# A minibinder interface with a DUF3024 domain-containing protein

The target, a DUF3024 domain-containing protein from Actinomycetes, had this sequence: MAAIPELALRQIERWCAQRVPEHLQDRIRVECRPRGRAVTIVELRAPWSPQAGPDWSEQKIAQLRFDEFGIWSVWWADRNGKWLSYPDAPVASTPPALLAEIDRNPGGVFWG

The starting design was a 64-residue minibinder: QVRITRDNVREVRIIDKAGNRVFVEVTLDDGSAWVFILPYENAADRDDEDARRRFLVYLDRRYQ

The predicted pose of the binder on its target:
């Protein structure tokens, strides 16, 4: 069973780095967490001071999953942190279409 | 960590926009400040009371 393609991971990482303007990166960030064949996209928020160190909060935004057939899918997190799909959620052979879907934010499921 | 409520919010202000994302700073009475990402600029001017109230409802529902 193949791991996540390296190009796909780089596409996701680049997209995450582009979510927040550089001058705000010490206050809020979007990062990805690859684990197995899933990549979780998280929002990190500093409390009120960049000097607070590791007290950043973490919110689940989306999860991209790469299946055994080479198909990516996108999932959102409910209030309890459980991953859910949604009606007509797209699938794709590469991440960009799904990253664009997260940006489209249908029904506010990723960022309300 | 301090919960953000109507009673402890001093100011809600848009501090940046990038694409379809709006970055909002919430300043609390104790001087602490938090940044949130909102989809859409359809969040009205954060200077008015109704926009502030709608944003706080959204925060409570989504993040608290």
């Amino acid at each position: 069973m193949a791991a996540i393609p390296e190009l796909a991971l780089r596409q996701i990482e680049r997209w995450c780095a582009q979510r927040v303007p550089e001058h705000l990166q010490d206050r809020i960030r979007v990062e990805c967490r690859p684990r197995g064949r899933a990549v979780t996209i998280v929002e990190l928020r500093a409390p009120w001071s960049p000097q607070a160190g590791p007290d950043w909060s973490e919110q689940k935004i989306a999860q991209l999953r790469f299946d055994e057939f080479g198909i990516w899918s996108v999932w959102w997190a409910d209030r309890n942190g459980k991953w859910l799909s949604y009606p007509d959620a797209p699938v794709a052979s590469t991440p960009p279409a799904l990253l664009a879907e997260i940006d489209r934010n249908p029904g506010g499921v990723f960022w309300g | 960590q301090v919960r953000i409520t109507r009673d402890n919010v001093r100011e809600v202000r848009i501090i940046d926009k990038a694409g379809n994302r709006v970055f909002v700073e919430v300043t609390l009475d104790d001087g602490s400040a938090w940044v949130f990402i909102l989809p859409y600029e359809n969040a009205a001017d954060r200077d008015d009371e109704d926009a502030r109230r709608r944003f706080l409802v959204y925060l409570d529902r989504r993040y608290q």

The binder laid its three-stranded sheet across a mixed surface. Target Val20, Pro21, Leu24, Ile28, Trp48 and Trp111 offered nonpolar contacts, interspersed with the charges of target Arg19, Arg27, Arg45 and Asp103. The binder's helix reached target Gln59 and the target's C-terminal loop.

None of these binders was made or assayed; all structures and binding effects were computed. Each variant introduced one or more substitutions into the best binder so far, the current lead, and was compared with it.

## The third strand and the periphery

The first variant had serine in place of Trp34, a third-strand residue that lay against target Arg45. Its predicted binding outperformed that of the starting design, and it became the current lead. Ser34 touched target Arg45 and Trp48, while binder Ile4, Val26 and Leu28 newly gathered around that tryptophan. Removing the binder's bulky ring probably made room for the target's ring among these aliphatic side chains.

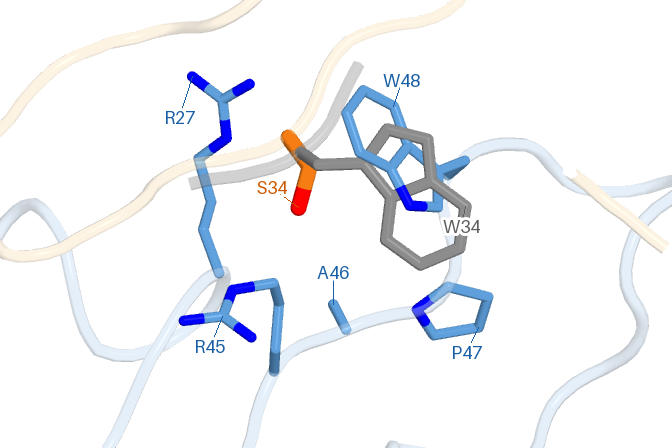
Serine (new, orange) in place of Trp34 (old, gray), with target Arg45, Pro47 and Trp48 in blue. Here and below, any dashes link polar atoms that lie close in one sampled model; only those that persist from model to model count as bonds in the text.

Next came serine in place of both first-strand Glu11 and loop residue Arg46, with phenylalanine in place of helical Leu56. None of the original residues had a persistent target contact. Computed affinity improved over the current lead, and all three substitutions were carried forward. The new residues also lacked persistent contacts, so the interface did not explain the gain.

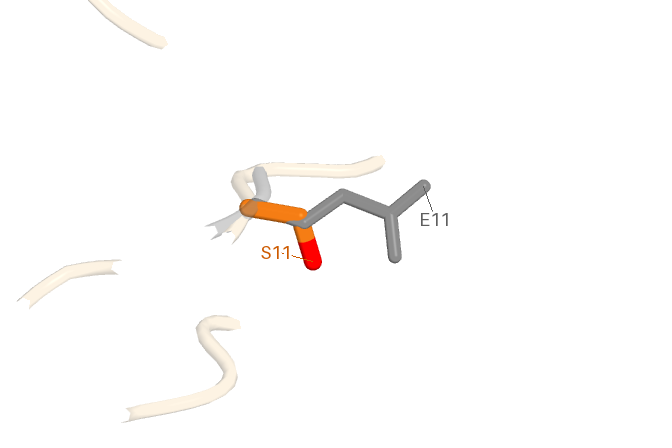
Serine in place of Glu11, with no target residue near enough to draw.

Alanine was then evaluated in place of both Val22, a second-strand residue without a regular target partner, and Ser32, which touched target Trp48 from the third strand. The result was predicted to be about as tight a binder as the current lead, which was retained. Ala32 still met target Trp48, suggesting that the serine hydroxyl was dispensable.

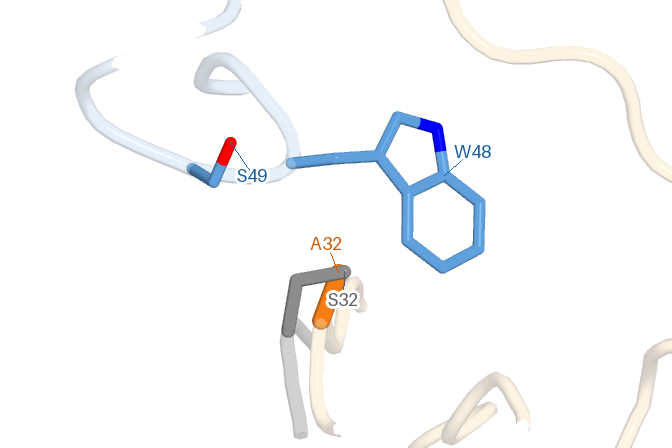
Alanine in place of Ser32, beside target Trp48 and Ser49.

## The binder's helix and the target's C-terminal loop

One variant combined tyrosine in place of Ile4, alanine in place of Arg21 and isoleucine in place of Arg61. Ile4 had touched target Trp48, and helical Arg61 had hydrogen-bonded to the backbone of target Gly112. Arg21, on the second strand, had formed a salt bridge with target Asp103 and bonded to the backbone of target Arg19. Carrying these substitutions, the binder was predicted to bind worse than the current lead. Tyr4 added a hydrogen bond to target Trp48, but Ala21 disengaged and Ile61 only grazed the target. Losing the arginines' polar contacts may have outweighed the new bond.

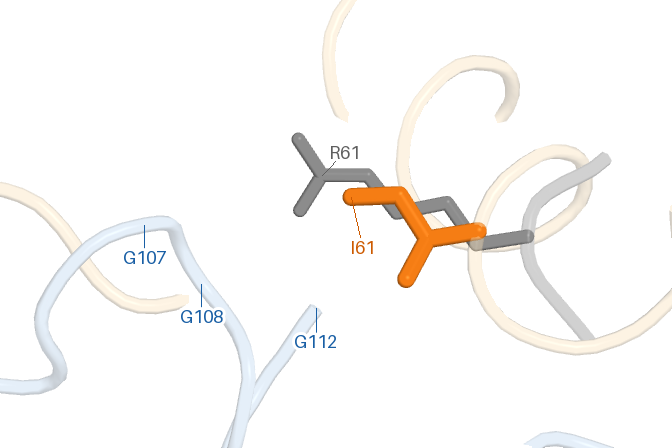
Isoleucine in place of Arg61, near target Gly107, Gly108 and Gly112.

Another had tyrosine in place of Ser34, alanine in place of Ile37 and histidine in place of Arg62. Ser34 had adjoined target Trp48, third-strand Ile37 had covered target Ile28 and Trp111, and helical Arg62 had met target Gln59. Introduced together, the substitutions severely compromised predicted affinity. His62 hydrogen-bonded to target Gln59, but Ala37 scarcely reached target Ile28. Tyr34 lay against target Arg45 and Pro47, and binder Ile4 lost target Trp48. Poorer nonpolar packing in both regions was a plausible cause.

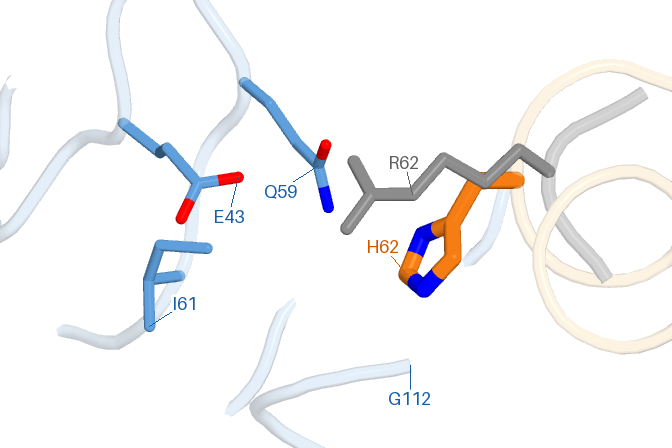
Histidine in place of Arg62, with target Glu43, Gln59, Ile61 and Gly112.

Tryptophan in place of Ser34, beside target Trp48, was combined with histidine in place of Pro39 and lysine in place of Arg61. Third-strand Pro39 had rested on target Trp111 and Gly112, and Arg61 had bonded to that glycine. The variant's modelled binding paralleled the current lead's, and it was not adopted. Binder Ile4, Val26 and Leu28 lost target Trp48, whereas His39 and Lys61 bonded to the backbones of target Gly112 and Gly107, respectively. Gains along this loop may have offset the return of the bulky ring.

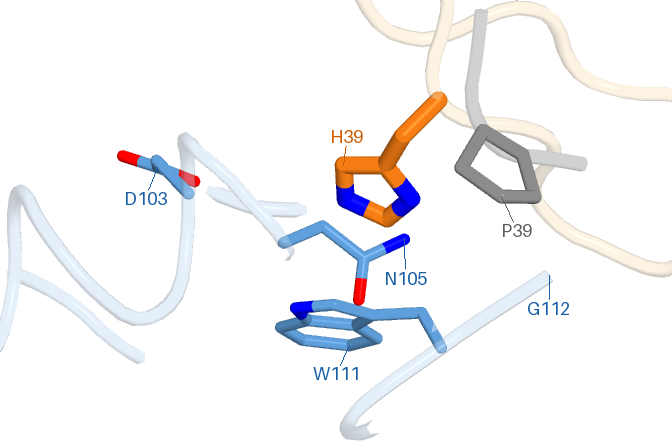
Histidine in place of Pro39, near target Asn105, Trp111 and Gly112.

Valine in place of Pro39, the neighbor of target Trp111 and Gly112, was paired with isoleucine in place of Asp45, a loop residue outside the interface. Predicted affinity rose above that of the current lead, and both substitutions were kept. Val39 touched target Trp111 and Asn105, hydrogen-bonding to the latter through its backbone, while Ile45 remained unengaged. Binder Glu41 gained a salt bridge with target Arg104, contact with target Pro106 and a bond to the backbone of target Gly107. Replacing proline frees a backbone amide and relaxes the chain, which may have let this segment fit the loop, although neither substitution was tried alone.

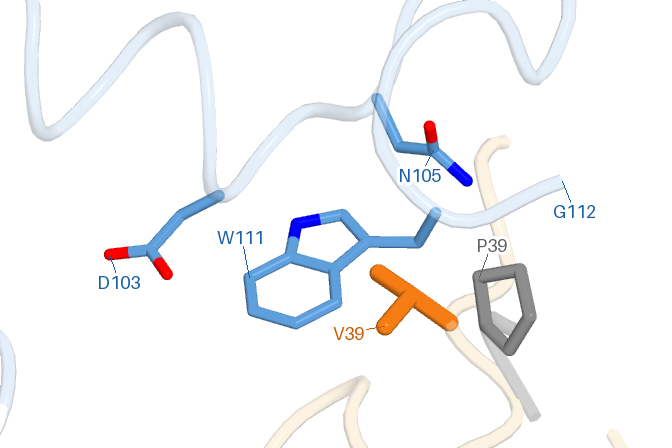
Valine in place of Pro39, with target Asp103, Asn105, Trp111 and Gly112.

## The margins of the interface

Tyrosine was evaluated in place of Phe23, whose ring extended from the second strand over target Val20, Pro21 and Leu24. The variant was computed to bind about as tightly as the current lead, which stood. Tyr23 preserved that packing and bonded to the backbone of target Arg19, while binder Arg21 lost its own bond there. One hydrogen bond had apparently been traded for another.

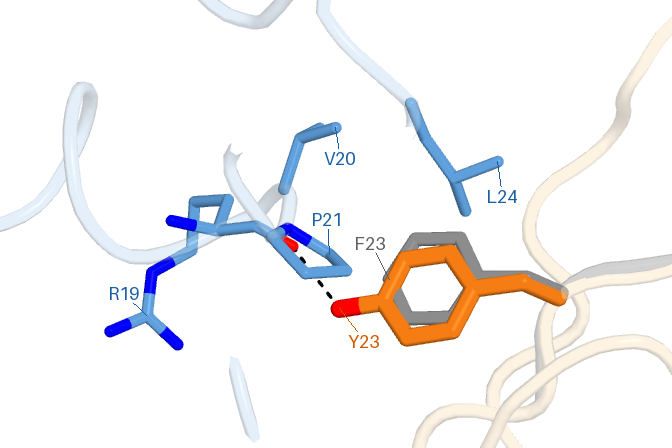
Tyrosine in place of Phe23, beside target Arg19, Val20, Pro21 and Leu24.

Leucine in place of Arg54 altered a helix residue that had hydrogen-bonded to the backbone of target Gly112. With this substitution, the binder was expected to bind less well than the current lead. Leu54 made no lasting contact, although binder Ala33 gained a backbone bond to target Trp48. A shorter side chain with no hydrogen-bond donor presumably could not hold the end of the target chain.

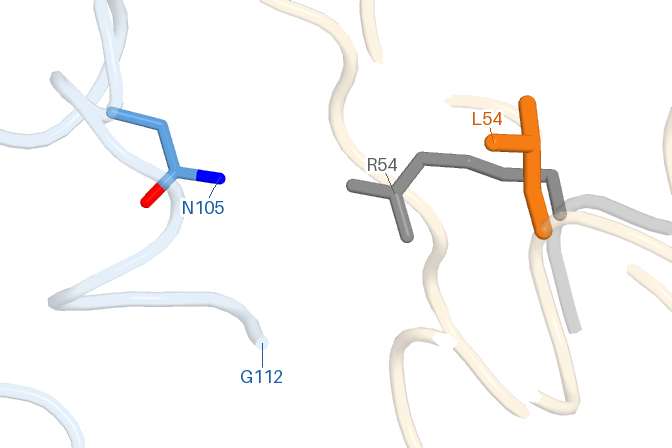
Leucine in place of Arg54, near target Asn105 and Gly112.

Glycine in place of Ile15 accompanied aspartate in place of Glu41. The first-strand isoleucine had touched target Leu24, and the loop glutamate had engaged target Arg104, Pro106 and Gly107. Together, the substitutions reduced modelled affinity. Gly15 lost contact, neighboring binder Asp16 no longer lay against target His23, and Asp41 only brushed target Arg104 and Asn105. Since charge was conserved, insufficient reach at either position seemed the likelier explanation.

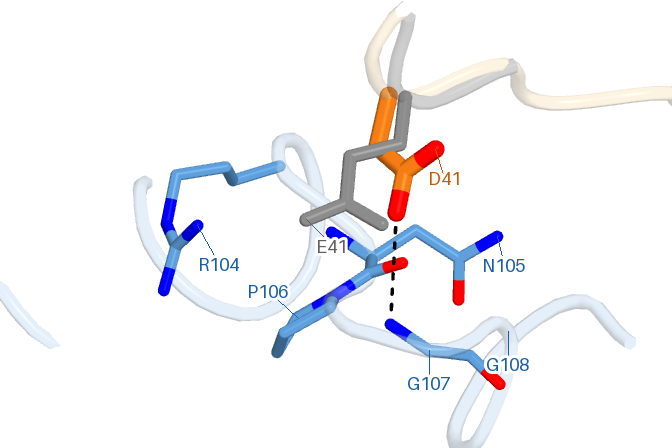
Aspartate in place of Glu41, alongside the target loop from Arg104 to Gly108.

## The face of the sheet

Leucine in place of Phe36 changed a third-strand residue that had leaned on target Arg45 and Trp48. In predicted binding, this variant underperformed the current lead by a wide margin. Leu36 retained target Arg45 but not Trp48, and binder Tyr58 lost target Trp111. Despite new contacts from binder Ile37 and Arg62, leucine apparently could not replace the broad aromatic surface.

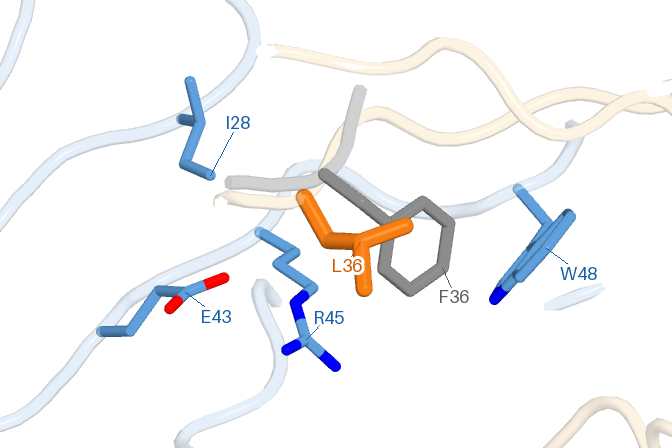
Leucine in place of Phe36, among target Ile28, Glu43, Arg45 and Trp48.

The next variant had phenylalanine in place of Ile15, valine in place of Ile37 and glutamine in place of Glu41, whose respective partners had included target Leu24, Ile28 and Arg104. Computed affinity declined from that of the current lead. Phe15 and Val37 kept those partners, and Gln41 bonded to the backbone of target Asn105. However, the salt bridges to target Arg104 and, from binder Arg21, to target Asp103 disappeared, suggesting a cost from lost charge pairing.

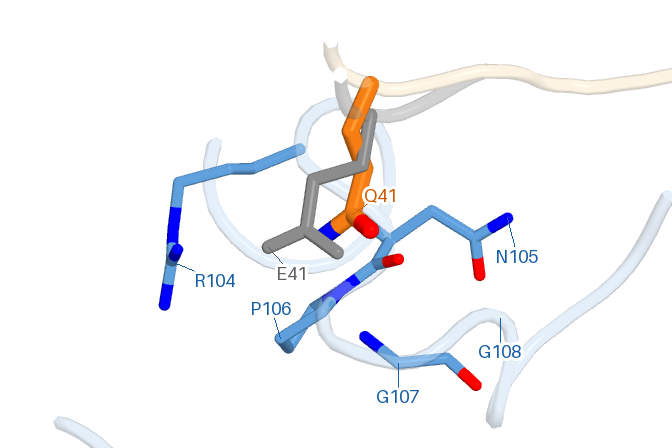
Glutamine in place of Glu41, with target Arg104, Asn105 and Pro106.

Glycine in place of Asp16, leucine in place of Arg21 and glutamate in place of Ala33 were evaluated together. Asp16 had hydrogen-bonded to target His23, Arg21 had linked target Arg19 and Asp103, and Ala33 had hardly reached target Arg27 and Trp48. The result was a predicted looser binder than the current lead. Glu33 formed a salt bridge with target Arg27 and Leu21 touched target Arg19 and Trp111, but Gly16 had no partner. Binder Val39 also lost its bond to target Asn105, and binder Glu41 its bridge to target Arg104. The new ion pair probably could not repay these polar losses.

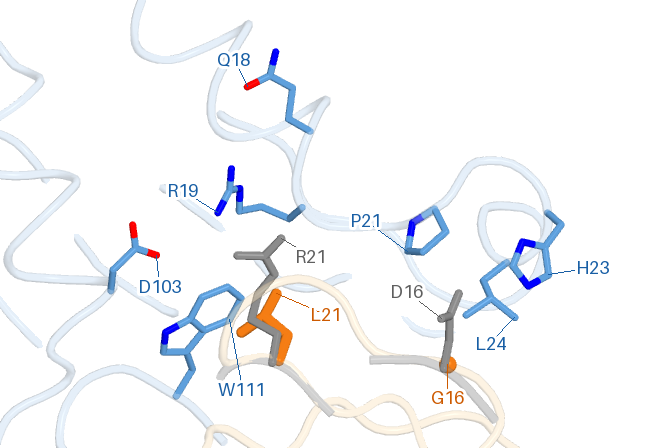
Leucine in place of Arg21 and glycine in place of Asp16, with target Arg19, His23, Asp103 and Trp111.

## The surroundings of target Trp48

Alanine in place of Val26 was combined with tyrosine in place of both Ser34 and Val39. Val26 and Ser34 had bordered target Trp48, while Val39 had met target Asn105 and Trp111. So substituted, the binder was modelled as binding worse than the current lead. Tyr39 hydrogen-bonded to target Asp103 and Trp111, but binder Arg21 lost its salt bridge. Tyr34 touched target Arg45 and Trp48, while binder Val2, Ile4 and Ala26 parted from that tryptophan. The large rings may have displaced more useful contacts.

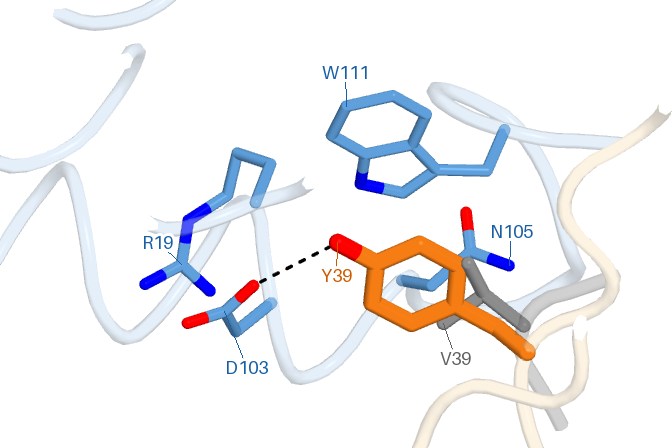
Tyrosine in place of Val39, near target Arg19, Asp103, Asn105 and Trp111.

Glutamine in place of Ser34, leucine in place of Ile37 and alanine in place of Val39 all lay on the third strand, at positions that had faced target Trp48, Ile28 and Asn105, respectively. Introduced into the current lead, they compromised predicted affinity. Gln34 hydrogen-bonded to target Ala46, Trp48 and Ser57, and Ala39 kept its backbone bond, but Leu37 exchanged target Ile28 for Trp111. Binder Val35 lost its backbone bond to target Arg45, and binder Arg21 its salt bridge. The strand perhaps sat less well despite its added bonds.

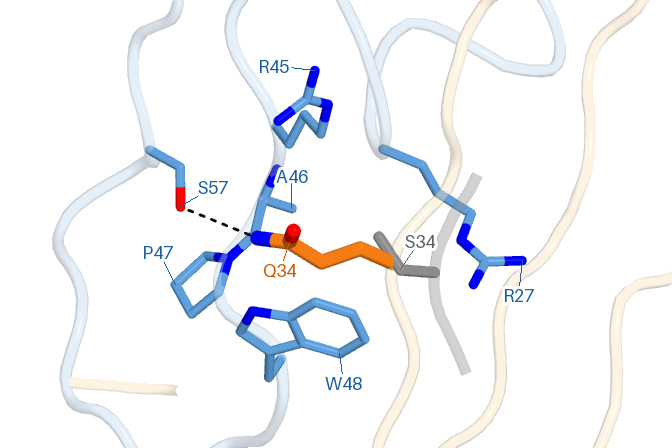
Glutamine in place of Ser34, with target Arg45, Ala46, Trp48 and Ser57.

Another variant carried phenylalanine in place of Ser32, isoleucine in place of Val35 and leucine in place of Tyr63. Ser32 had touched target Trp48, Val35 had engaged target Arg27, Ile28 and Arg45, and helical Tyr63 had bonded to target Gln59. Its computed binding fell far short of the current lead's. The binder shifted on the target, bringing Ile35 to target Trp48 and Leu63 to target Arg45, while Phe32 made only glancing contact. Binder Arg21 and Glu25 lost their salt bridges to target Asp103 and Arg27. Added bulk on the strand may have forced the move, though no single substitution could be blamed.

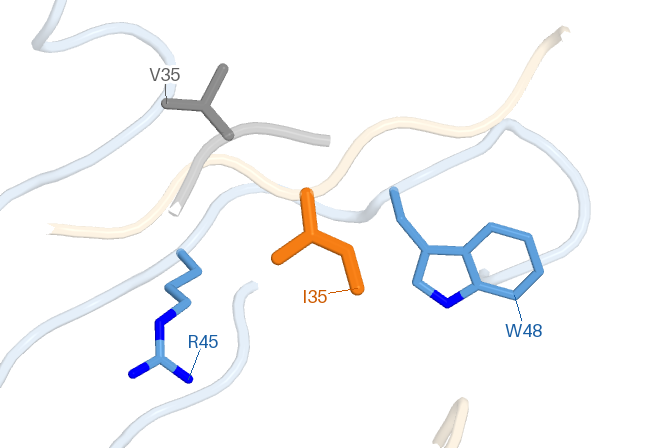
Isoleucine in place of Val35, near target Arg45 and Trp48, with the old binder superimposed on the new pose.

Valine in place of Ile4 and methionine in place of Leu28, both neighbors of target Trp48, came with valine in place of Arg62. In the current lead, that arginine bonded to the backbones of target Lys60 and Phe110. Predicted affinity declined. Val4 and Met28 still met target Trp48, whereas Val62 merely skimmed target Gln59, making the lost arginine bonds a likely but unisolated cause.

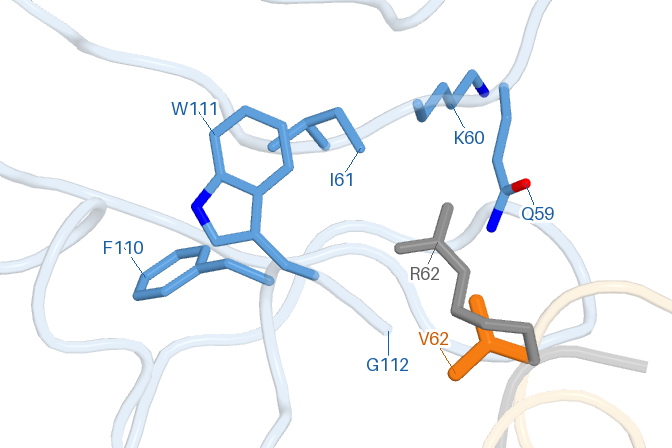
Valine in place of Arg62, with target Gln59, Lys60, Phe110 and Gly112.

## The interface as a whole

The best design carried Ser11, Ser34, Val39, Ile45, Ser46 and Phe56. It had a confidently modelled interface and was predicted to bind far better than the starting design.

Its sequence was: QVRITRDNVRSVRIIDKAGNRVFVEVTLDDGSASVFILVYENAAISDDEDARRRFFVYLDRRYQ

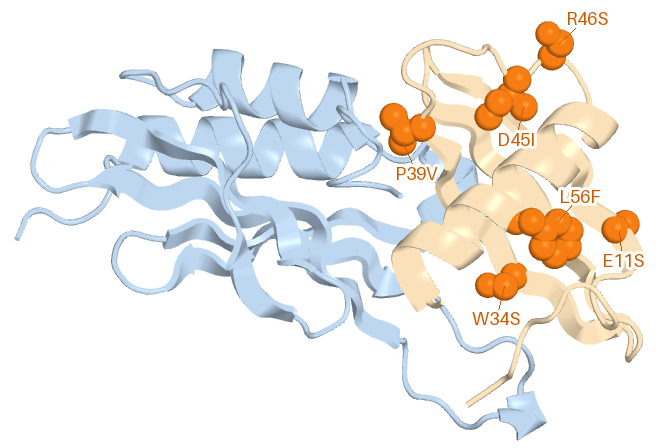
The final complex, with the target pale blue, the binder pale orange and side chains that differ from the start as orange spheres.

The predictions favored a binder that surrounded target Trp48 with aliphatic residues at positions 4, 26 and 28, a small residue at 34 and an aromatic ring at 36. Single substitutions supported the choices at 34 and 36, as they did arginine at 54 for the backbone of target Gly112. Either phenylalanine or tyrosine at binder position 23 suited the patch around target Leu24.

On the less direct evidence of combined substitutions, the predictions favored binder Ile15, Val35 and Ile37 against target Leu24 and Ile28, and binder Val39 beside target Asn105. They also favored long charged side chains on the binder: Arg21 for target Asp103, Glu41 for target Arg104 and Arg62 for exposed target backbone. They argued against shortening or neutralizing these side chains, crowding the third strand, or adding hydrogen bonds at the expense of established packing and salt bridges.